Researcher: The target is a DUF6527 family protein from Acinetobacter.

Target sequence: MKVQDFDGWYEHKCPGCNELHFIAVDEPFENGQQWTFNRDVNKPTFSPSINIVGKCHYFIKDGFIQYCSDSKHELAGQTIELPDMG

Starting nanobody, numbered sequentially: EVQLQESGGGLVQAGGSLRLSCAASGSSISDKIMGWYRQAPGKQREVVAVILTNGNTKYVDSVKGRFTISRDNAKNTVYLQMNSLKPEDTAVYYCNVLDLKLFNTYEWGKGTLVTVSS

Predicted starting complex, target first:
């Protein structure tokens, strides 16, 4: 599976940042941010984009991570398949 | 600015309990989302438990019902009560800020080793 439930938040691997990121789905983050999720852990789609300002900006659609060009890593502007959580 | 010191680890038999402490100095953690993480040898560091600023908690499924995260803002300290320990809980345990915008804004400490023997 490419995303994993963490008690109302979901986590995924980010190859560009080389770390895990959370996405608030069933419960918002404390700042009120919350995303929609298609409930497919093998071909996840989240909406809207995920923007970690100054670091990483991307979409996740149909199991692919699409990095925006303003991401601060070498995968900026590229689309790759999300890795499995392991 | 903030320094985090984990303590309370050790060797324990399966079914036993440990209480980990994370003492923060240099800055208050009362307005921070705090997390306990663990890293087993050869594995990626994973988040185990999170405590929000409002006191709500979240856990990875494998520890639900066995582990309890809590905080004492007056002591600037976060705790992890670990009950019904299993060999698969063996890892170095770390605390850190869970910065949902930047991730890992604080330097990792050395952690505290928990070894659970069968």
């Amino acid at each position: 599976m490419k995303v994993q439930d963490f008690d109302g938040w979901y986590e995924h691997k980010c190859p560009g940042c080389n770390e895990l990121h959370f996405i608030a789905v069933d419960e918002p983050f404390e700042n009120g941010q919350q995303w929609t999720f298609n409930r497919d852990v093998n071909k996840p789609t989240f909406s809207p984009s995920i923007n970690i300002v100054g670091k990483c900006h991307y979409f996740i659609k149909d199991g692919f991570i699409q990095y925006c060009s303003d991401s601060k890593h070498e995968l900026a502007g590229q689309t790759i398949e999300l890795p499995d959580m392991g | 600015e903030v320094q985090l010191q984990e303590s309370g680890g050790g060797l324990v038999q399966a079914g036993g309990s440990l209480r980990l402490s994370c003492a923060a100095s240099g800055s208050s953690i009362s307005d921070k989302i705090m997390g306990w993480y663990r890293q087993a040898p050869g594995k990626q560091r994973e988040v185990v438990a999170v405590i929000l600023t409002n006191g709500n908690t979240k856990y990875v499924d494998s520890v639900k019902g066995r582990f309890t995260i809590s905080r004492d803002n007056a002591k600037n300290t976060v705790y992890l009560q670990m009950n019904s320990l299993k060999p698969e809980d063996t890892a170095v345990y770390y605390c850190n800020v869970l910065d949902l915008k930047l991730f890992n804004t604080y330097e990792w400490g050395k952690g505290t080793l928990v070894t659970v023997s069968s």

Modeller: Every structure and binding outcome here is computed, not measured.

Researcher: The first variant has Ile33Leu in the binder's CDR1 and Val50Ser in CDR2. Ile33 rests against target Glu30, and Val50 against target Phe6. Is it predicted to bind more tightly than the starting design, our reference?

Modeller: No, less tightly, so the reference stays. Leu33 contacts target Trp9 instead, while Ser50 still meets Phe6. A small polar serine may cover that ring poorly, though either swap could be responsible.

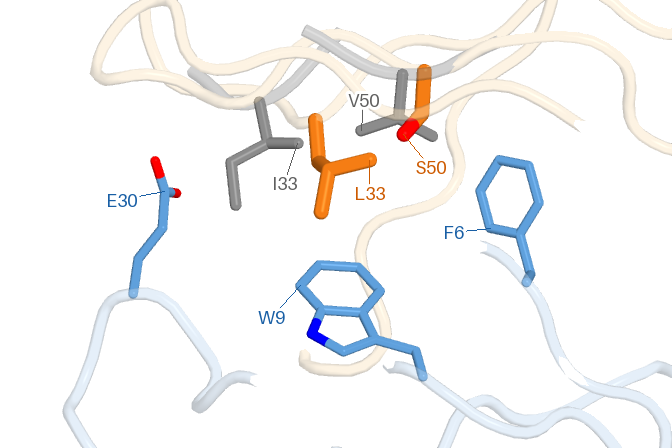
Val50Ser and Ile33Leu near target Phe6, Trp9 and Glu30, with old side chains gray, new ones orange and target residues blue. Only one of the repeated predictions is pictured each time, with dashes for its possible hydrogen bonds; the text follows the consensus of the predictions, so the two can differ.

Researcher: Next are Leu52Asn and Lys58Met in CDR2, with Lys101Met in CDR3. Leu52 contacts target Trp9 and Glu30, and Lys101 grazes Asn31 and Ile52. Lys58 lies against target Phe6, Asp7 and Trp9, hydrogen-bonds to Asp7's backbone and salt-bridges Glu27. Briefly, what happens to predicted binding?

Modeller: It is severely impaired, and no reliable complex emerges. Methionine cannot supply lysine's polar bonds, a plausible cause that these combined swaps don't isolate.

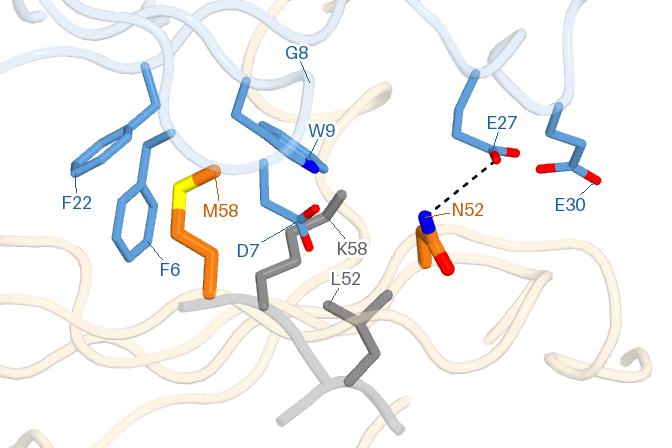
Lys58Met and Leu52Asn near target Phe6, Asp7, Trp9, Glu27 and Glu30.

Researcher: In CDR2, Tyr59's backbone hydrogen-bonds to target Asp7. In CDR3, Leu100 nestles against target Trp9, Phe22 and Phe29. Would Tyr59Pro with Leu100Phe likely compromise the hold?

Modeller: Yes, the predicted hold loosens. Pro59 loses the bond, as might be expected without a backbone NH, and binder Lys64 loses its salt bridge to Asp7, although Lys58 gains one. Phe100 keeps Phe22 and Phe29 but misses Trp9, so both swaps are suspects.

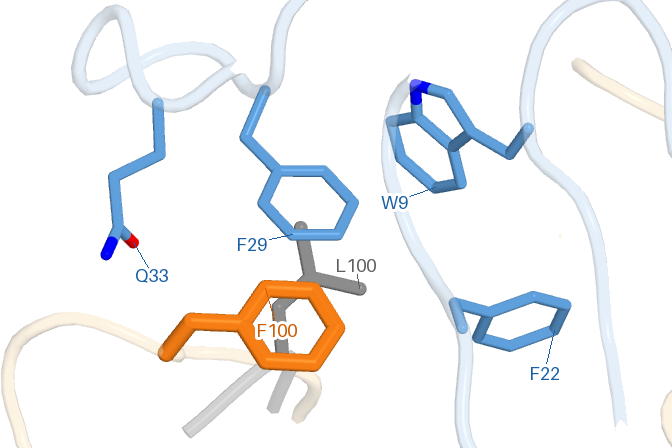
Leu100Phe beside target Trp9, Phe22 and Phe29.

Researcher: Leu52 sits against target Trp9 and Glu30, and CDR2's Asn54 bonds to Glu30 through its own backbone. Rank Leu52Glu plus Asn54Ile against the reference: which is predicted to bind more strongly?

Modeller: Neither; they look equivalent, and the reference stands. Glu52 keeps leucine's contacts and hydrogen-bonds to Glu30's backbone, while Ile54 retains its backbone bond. Any gain may be offset by the neighbouring negative charges, or by Lys58 losing its salt bridge to target Glu27.

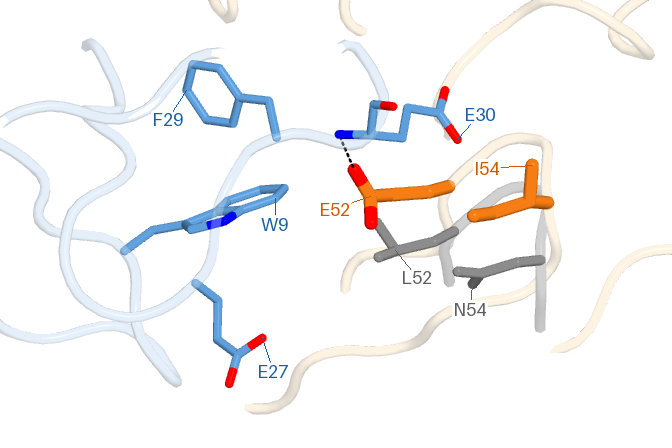
Leu52Glu and Asn54Ile near target Trp9, Glu27 and Glu30.

Researcher: Is it true that Lys58His alone, replacing the lysine that spans target Phe6, Asp7, Trp9 and Glu27, would leave binding unaffected?

Modeller: No, predicted binding drops sharply, with no dependable placement on the target. Histidine is shorter and mostly uncharged, so it probably cannot both lie along the rings and reach the polar partners.

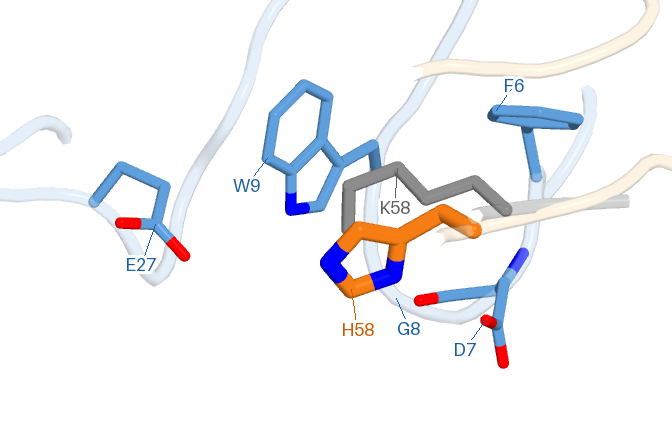
Lys58His near target Phe6, Asp7, Trp9 and Glu27.

Researcher: Leu52 touches target Trp9 and Glu30, Asn54's backbone bonds to Glu30, and CDR3's Asn104 brushes Glu19. Does combining Leu52Arg, Asn54Phe and Asn104Leu favour binding or disfavour it?

Modeller: It disfavours it in the prediction. Arg52 salt-bridges target Glu27 and Glu30 and bonds to Pro28's backbone, but Phe54 has no lasting contact and Leu104 only skims target Ile52. The lost backbone bond may outweigh the new charge pairs.

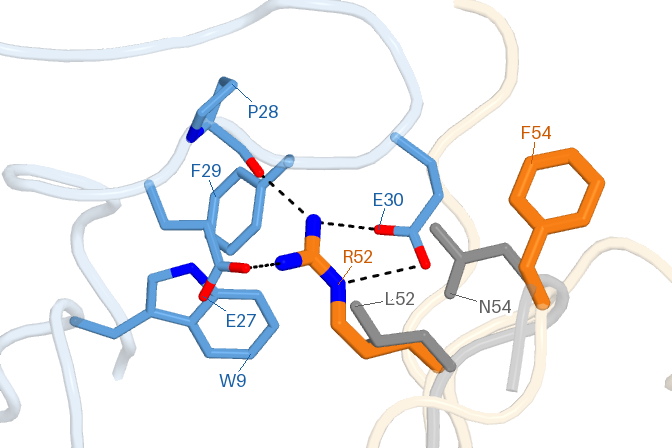
Leu52Arg and Asn54Phe near target Trp9, Glu27, Pro28 and Glu30.

Researcher: Tyr59 has its backbone bond to target Asp7, and CDR3's Phe103 leans on target Ile52. Is the Tyr59Ile, Phe103Trp variant expected to bind more tightly than the reference?

Modeller: No, less tightly. Ile59 preserves the bond, while Trp103 meets target Lys55 instead of Ile52. The larger ring may fit less well, but its effect isn't separated from that of Tyr59Ile.

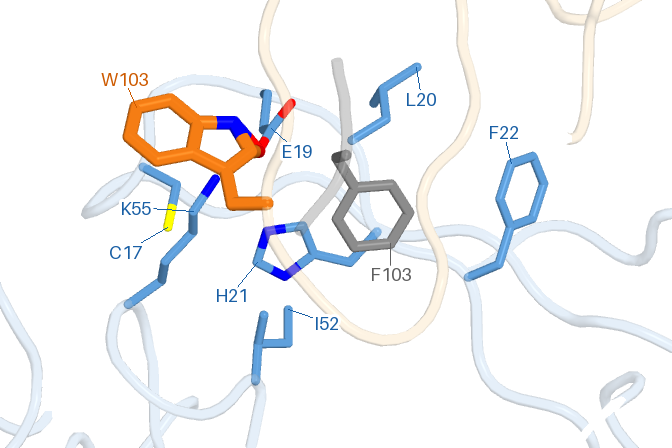
Phe103Trp near target Glu19, Phe22, Ile52 and Lys55.

Researcher: Now Leu52Phe, Asn54Asp and Leu102Lys. Leu52 and Asn54 engage the target's Trp9 and Glu30 patch, while CDR3's Leu102 lightly touches target Ile52, Val53 and Lys55. Briefly, the predicted effect on binding?

Modeller: They impair it greatly, leaving the binder's position uncertain. Phe52 could crowd Trp9, Asp54 could repel Glu30, and Lys102 could repel Lys55, but these remain guesses.

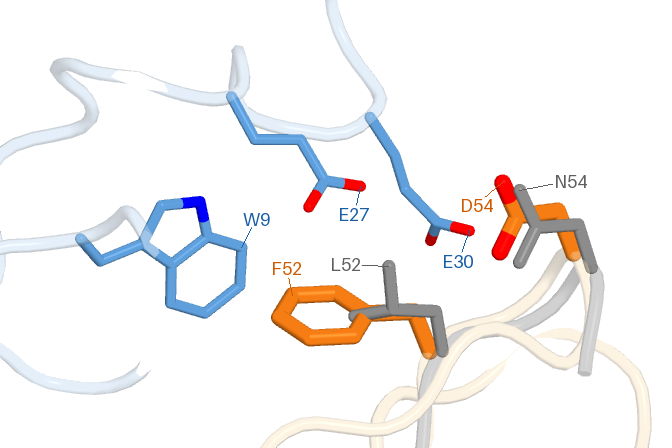
Leu52Phe and Asn54Asp laid onto the earlier design's pose, near target Trp9, Glu27 and Glu30.

Researcher: Would Leu52Val by itself, shortening the side chain against target Trp9 and Glu30, likely compromise the hold?

Modeller: Yes, the computed hold weakens. Val52 touches the same residues, so the contacts don't explain it. Perhaps a short side chain that branches early fills the space less well.

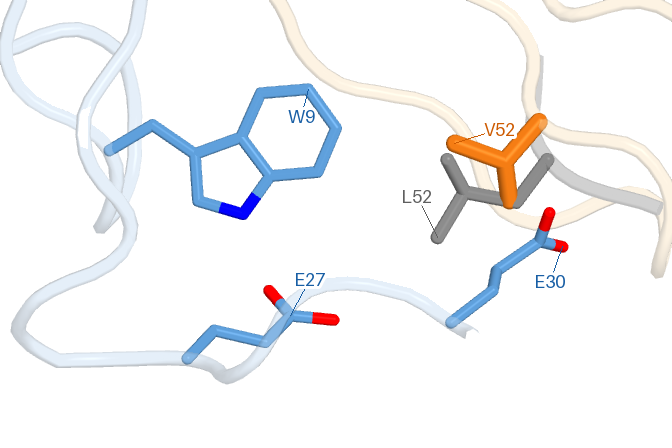
Leu52Val beside target Trp9, Glu27 and Glu30.

Researcher: Ile33 contacts target Glu30, and Leu52 contacts both Glu30 and Trp9. Rank Ile33Tyr plus Leu52Phe against the reference: which is modelled as stronger?

Modeller: The reference, by a wide margin; the variant finds no convincing binding position. The added rings may overcrowd the area around Glu30. Both variants with Phe52 fare badly, though neither tests it alone.

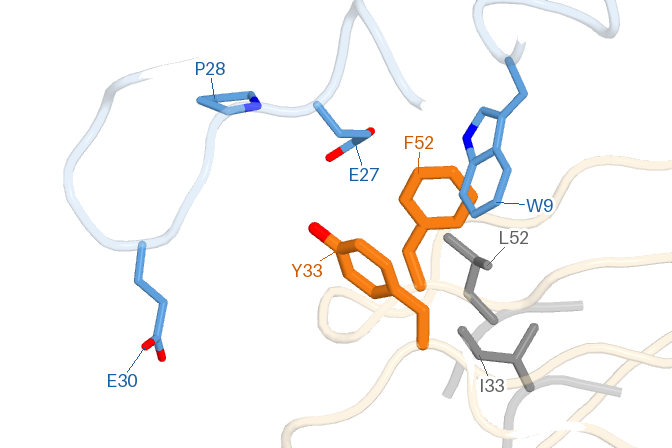
Leu52Phe and Ile33Tyr near target Trp9, Pro28 and Glu30.

Researcher: In CDR2, Thr53 bonds to target Glu30 through backbone and side chain, Thr57 grazes Asp7, and Lys58 reaches from Phe6 and Trp9 to Asp7 and Glu27. Would Thr53Leu, Thr57Glu and Lys58Met leave binding unaffected?

Modeller: No, predicted binding falls steeply, without a trustworthy complex. Leu53 lacks threonine's hydroxyl, Glu57 puts an acid near Asp7, and the lysine is gone again. Any of these could contribute.

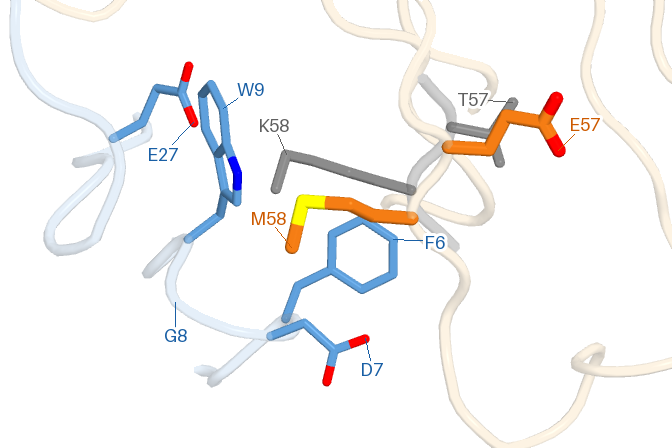
Lys58Met and Thr57Glu near target Phe6, Asp7, Trp9 and Glu27.

Researcher: Does Lys58Ser alone, at that same site beside target Phe6, Asp7, Trp9 and Glu27, favour binding or disfavour it?

Modeller: The prediction strongly disfavours it, again with no settled placement. Together with histidine and the methionine variants, this suggests the site needs both lysine's long hydrocarbon stem and its charged, hydrogen-bonding tip.

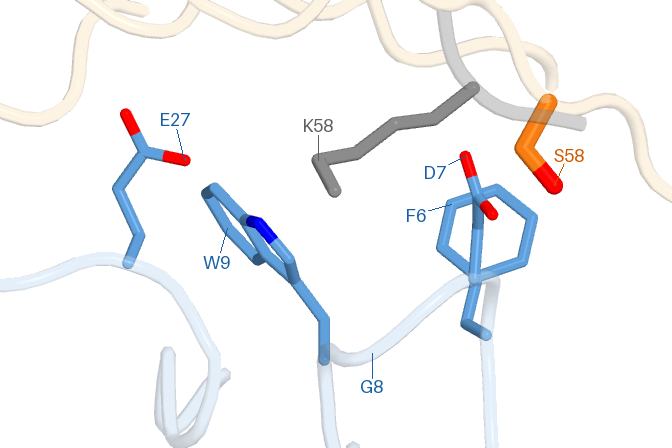
Lys58Ser near target Phe6, Asp7, Trp9 and Glu27.

Researcher: Leu100 covers target Trp9, Phe22 and Phe29, while Phe103 rests on target Ile52. With Leu100Pro and Phe103Tyr, is binding predicted to be tighter than the reference's?

Modeller: Yes, tighter, and this becomes the reference. Pro100 only brushes target Glu30 and Asn31, while Tyr103 moves against Trp9, Phe29 and Asn31 and hydrogen-bonds to Glu30's backbone. Binder Asn104 takes over target Ile52, and framework Gln44 and Val47 gain contact with target Lys13 and Glu11. Proline may reshape CDR3 so that tyrosine reaches the aromatic patch, but the credit belongs to the pair.

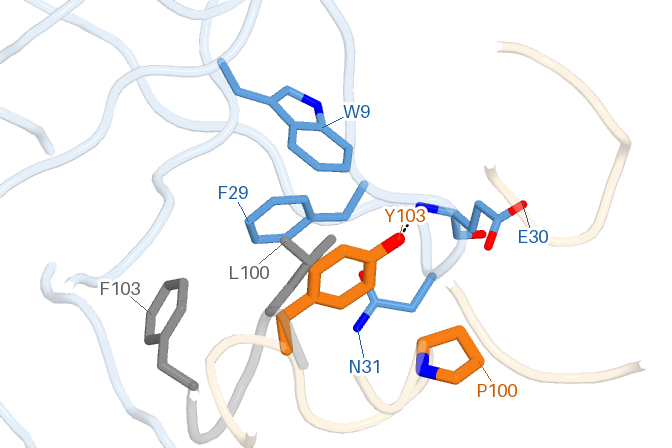
Phe103Tyr and Leu100Pro near target Trp9, Phe29, Glu30 and Asn31, with the old binder laid onto the new pose.

Researcher: In this reference, Lys101's backbone bonds to target Asn31. Briefly, Lys101Leu and predicted binding?

Modeller: No real effect, so it isn't adopted. Leu101 makes the same bond, which presumably needs no particular side chain, although binder Val47 loses touch with target Glu11.

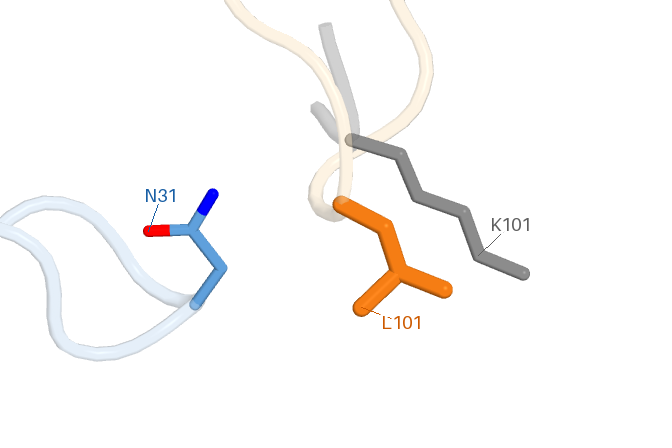
Lys101Leu beside target Asn31.

Researcher: Asn54 also bonds through its backbone, to target Glu30. Would Asn54Arg likely compromise the hold?

Modeller: Yes, severely; no reliable complex is predicted, despite the opposite charges. The contacts offer no explanation. Isoleucine kept the bond earlier and phenylalanine didn't, each alongside other swaps, so very large side chains may disturb this turn.

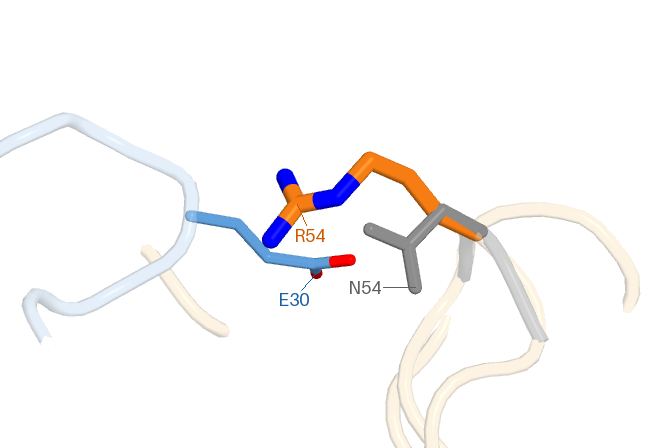
Asn54Arg laid onto the earlier design's pose, beside target Glu30.

Researcher: Leu52 still lies against target Trp9 and Glu30. Rank Leu52Glu alone against the reference: which has the stronger predicted binding?

Modeller: The variant appears stronger and becomes the reference. Glu52 keeps those contacts and bonds to Glu30's backbone, which apparently outweighs the nearby like charge. Binder Val50 also gains target Trp9 and Phe22, and Asn54 settles against Glu30 as Thr53 eases away. The earlier tie involved Asn54Ile and a different CDR3, either of which might have masked the benefit.

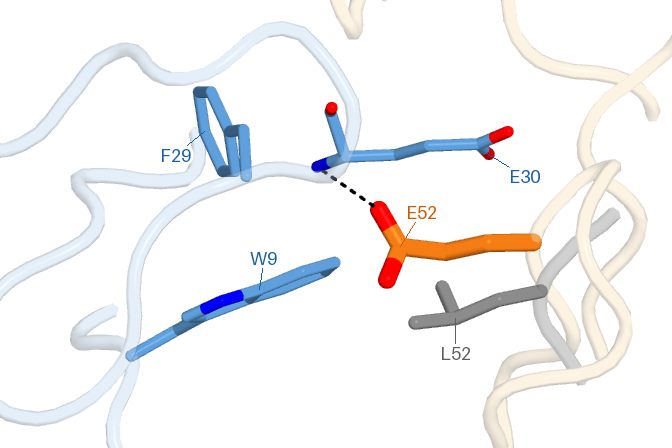
Leu52Glu beside target Trp9, Phe29 and Glu30.

Researcher: CDR2's Asn56 has no consistent target contact, Lys101's backbone bonds to target Asn31, and CDR3's Thr105 skims target Glu19. Would Asn56Ser, Lys101Leu and Thr105Ile leave binding unaffected?

Modeller: No, predicted binding rises, and all three carry forward. Ser56 makes no steady contact, Leu101 keeps the bond, and Ile105 sits firmly against Glu19. Framework Trp108 now hydrogen-bonds to Glu19, and framework Tyr37 presses against target Glu11. Since Lys101Leu was neutral before, Ile105 is a plausible contributor, though it isn't tested alone.

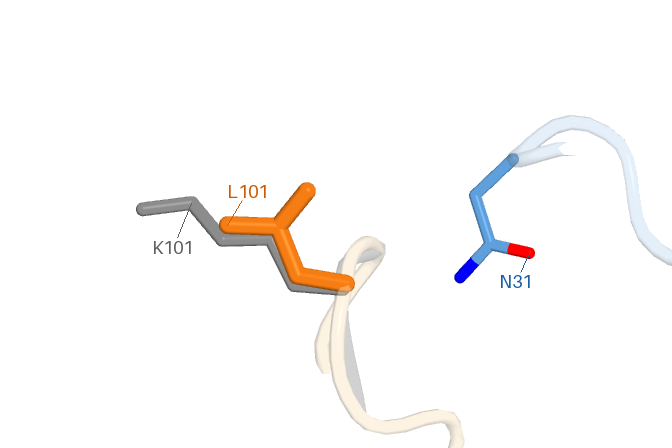
Lys101Leu beside target Asn31.

Researcher: Val50 now touches target Phe6, Trp9 and Phe22, while Tyr103 lies against Trp9 and Phe29 and bonds to Glu30's backbone. Does Val50Ile with Tyr103His favour binding or disfavour it?

Modeller: It heavily disfavours predicted binding. Ile50 loses Trp9, and His103 shifts to target Ile52, leaving Trp9 and Phe29 to binder Leu102. Binder Tyr37 also loses target Glu11 and Leu20. The CDR3 arrangement seems to come undone, though either swap could trigger that.

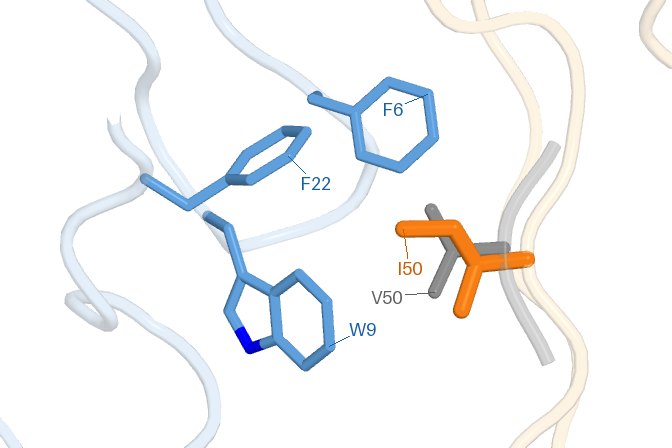
Val50Ile beside target Phe6, Trp9 and Phe22.

Researcher: Which design is best overall?

Modeller: The reference carrying Leu52Glu, Asn56Ser, Leu100Pro, Lys101Leu, Phe103Tyr and Thr105Ile. It is predicted to bind far better than the start, with a confidently modelled interface.

Final sequence: EVQLQESGGGLVQAGGSLRLSCAASGSSISDKIMGWYRQAPGKQREVVAVIETNGSTKYVDSVKGRFTISRDNAKNTVYLQMNSLKPEDTAVYYCNVLDPLLYNIYEWGKGTLVTVSS

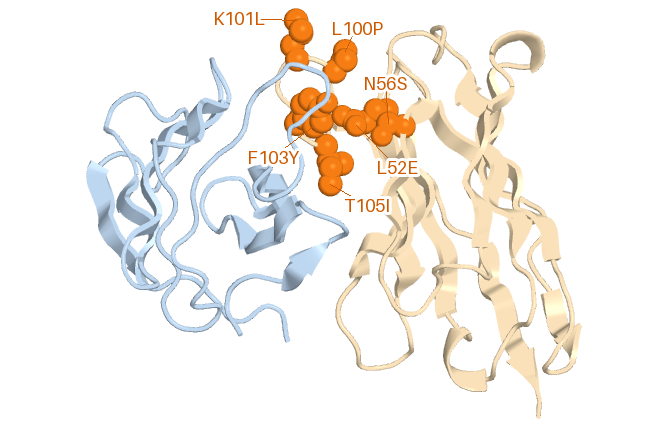
The whole final complex, with the target pale blue, the binder pale orange and side chains that differ from the start as orange spheres.

Researcher: What does this target want from a binder?

Modeller: The predictions favour covering its aromatic Phe6, Trp9, Phe22 and Phe29 while hydrogen-bonding to Asp7, Glu30 and Asn31. In the binder, that means keeping lysine at 58 and compact, hydrophobic valine at 50, with glutamate at 52 to reach Glu30's backbone. Thr53 and the backbones of 54, 59 and 101 supply further bonds. CDR3 does best with Pro100 and Tyr103 together, while Ile105, Trp108 and Tyr37 extend the interface to target Glu19 and Glu11.

The predictions argue against replacing Lys58, shortening 52 to valine or putting arginine at 54, and less certainly against bulky rings at 52. Charge alone is a poor guide: near this acidic surface, added arginines appear only in variants with weaker predicted binding, while a well-placed glutamate helps.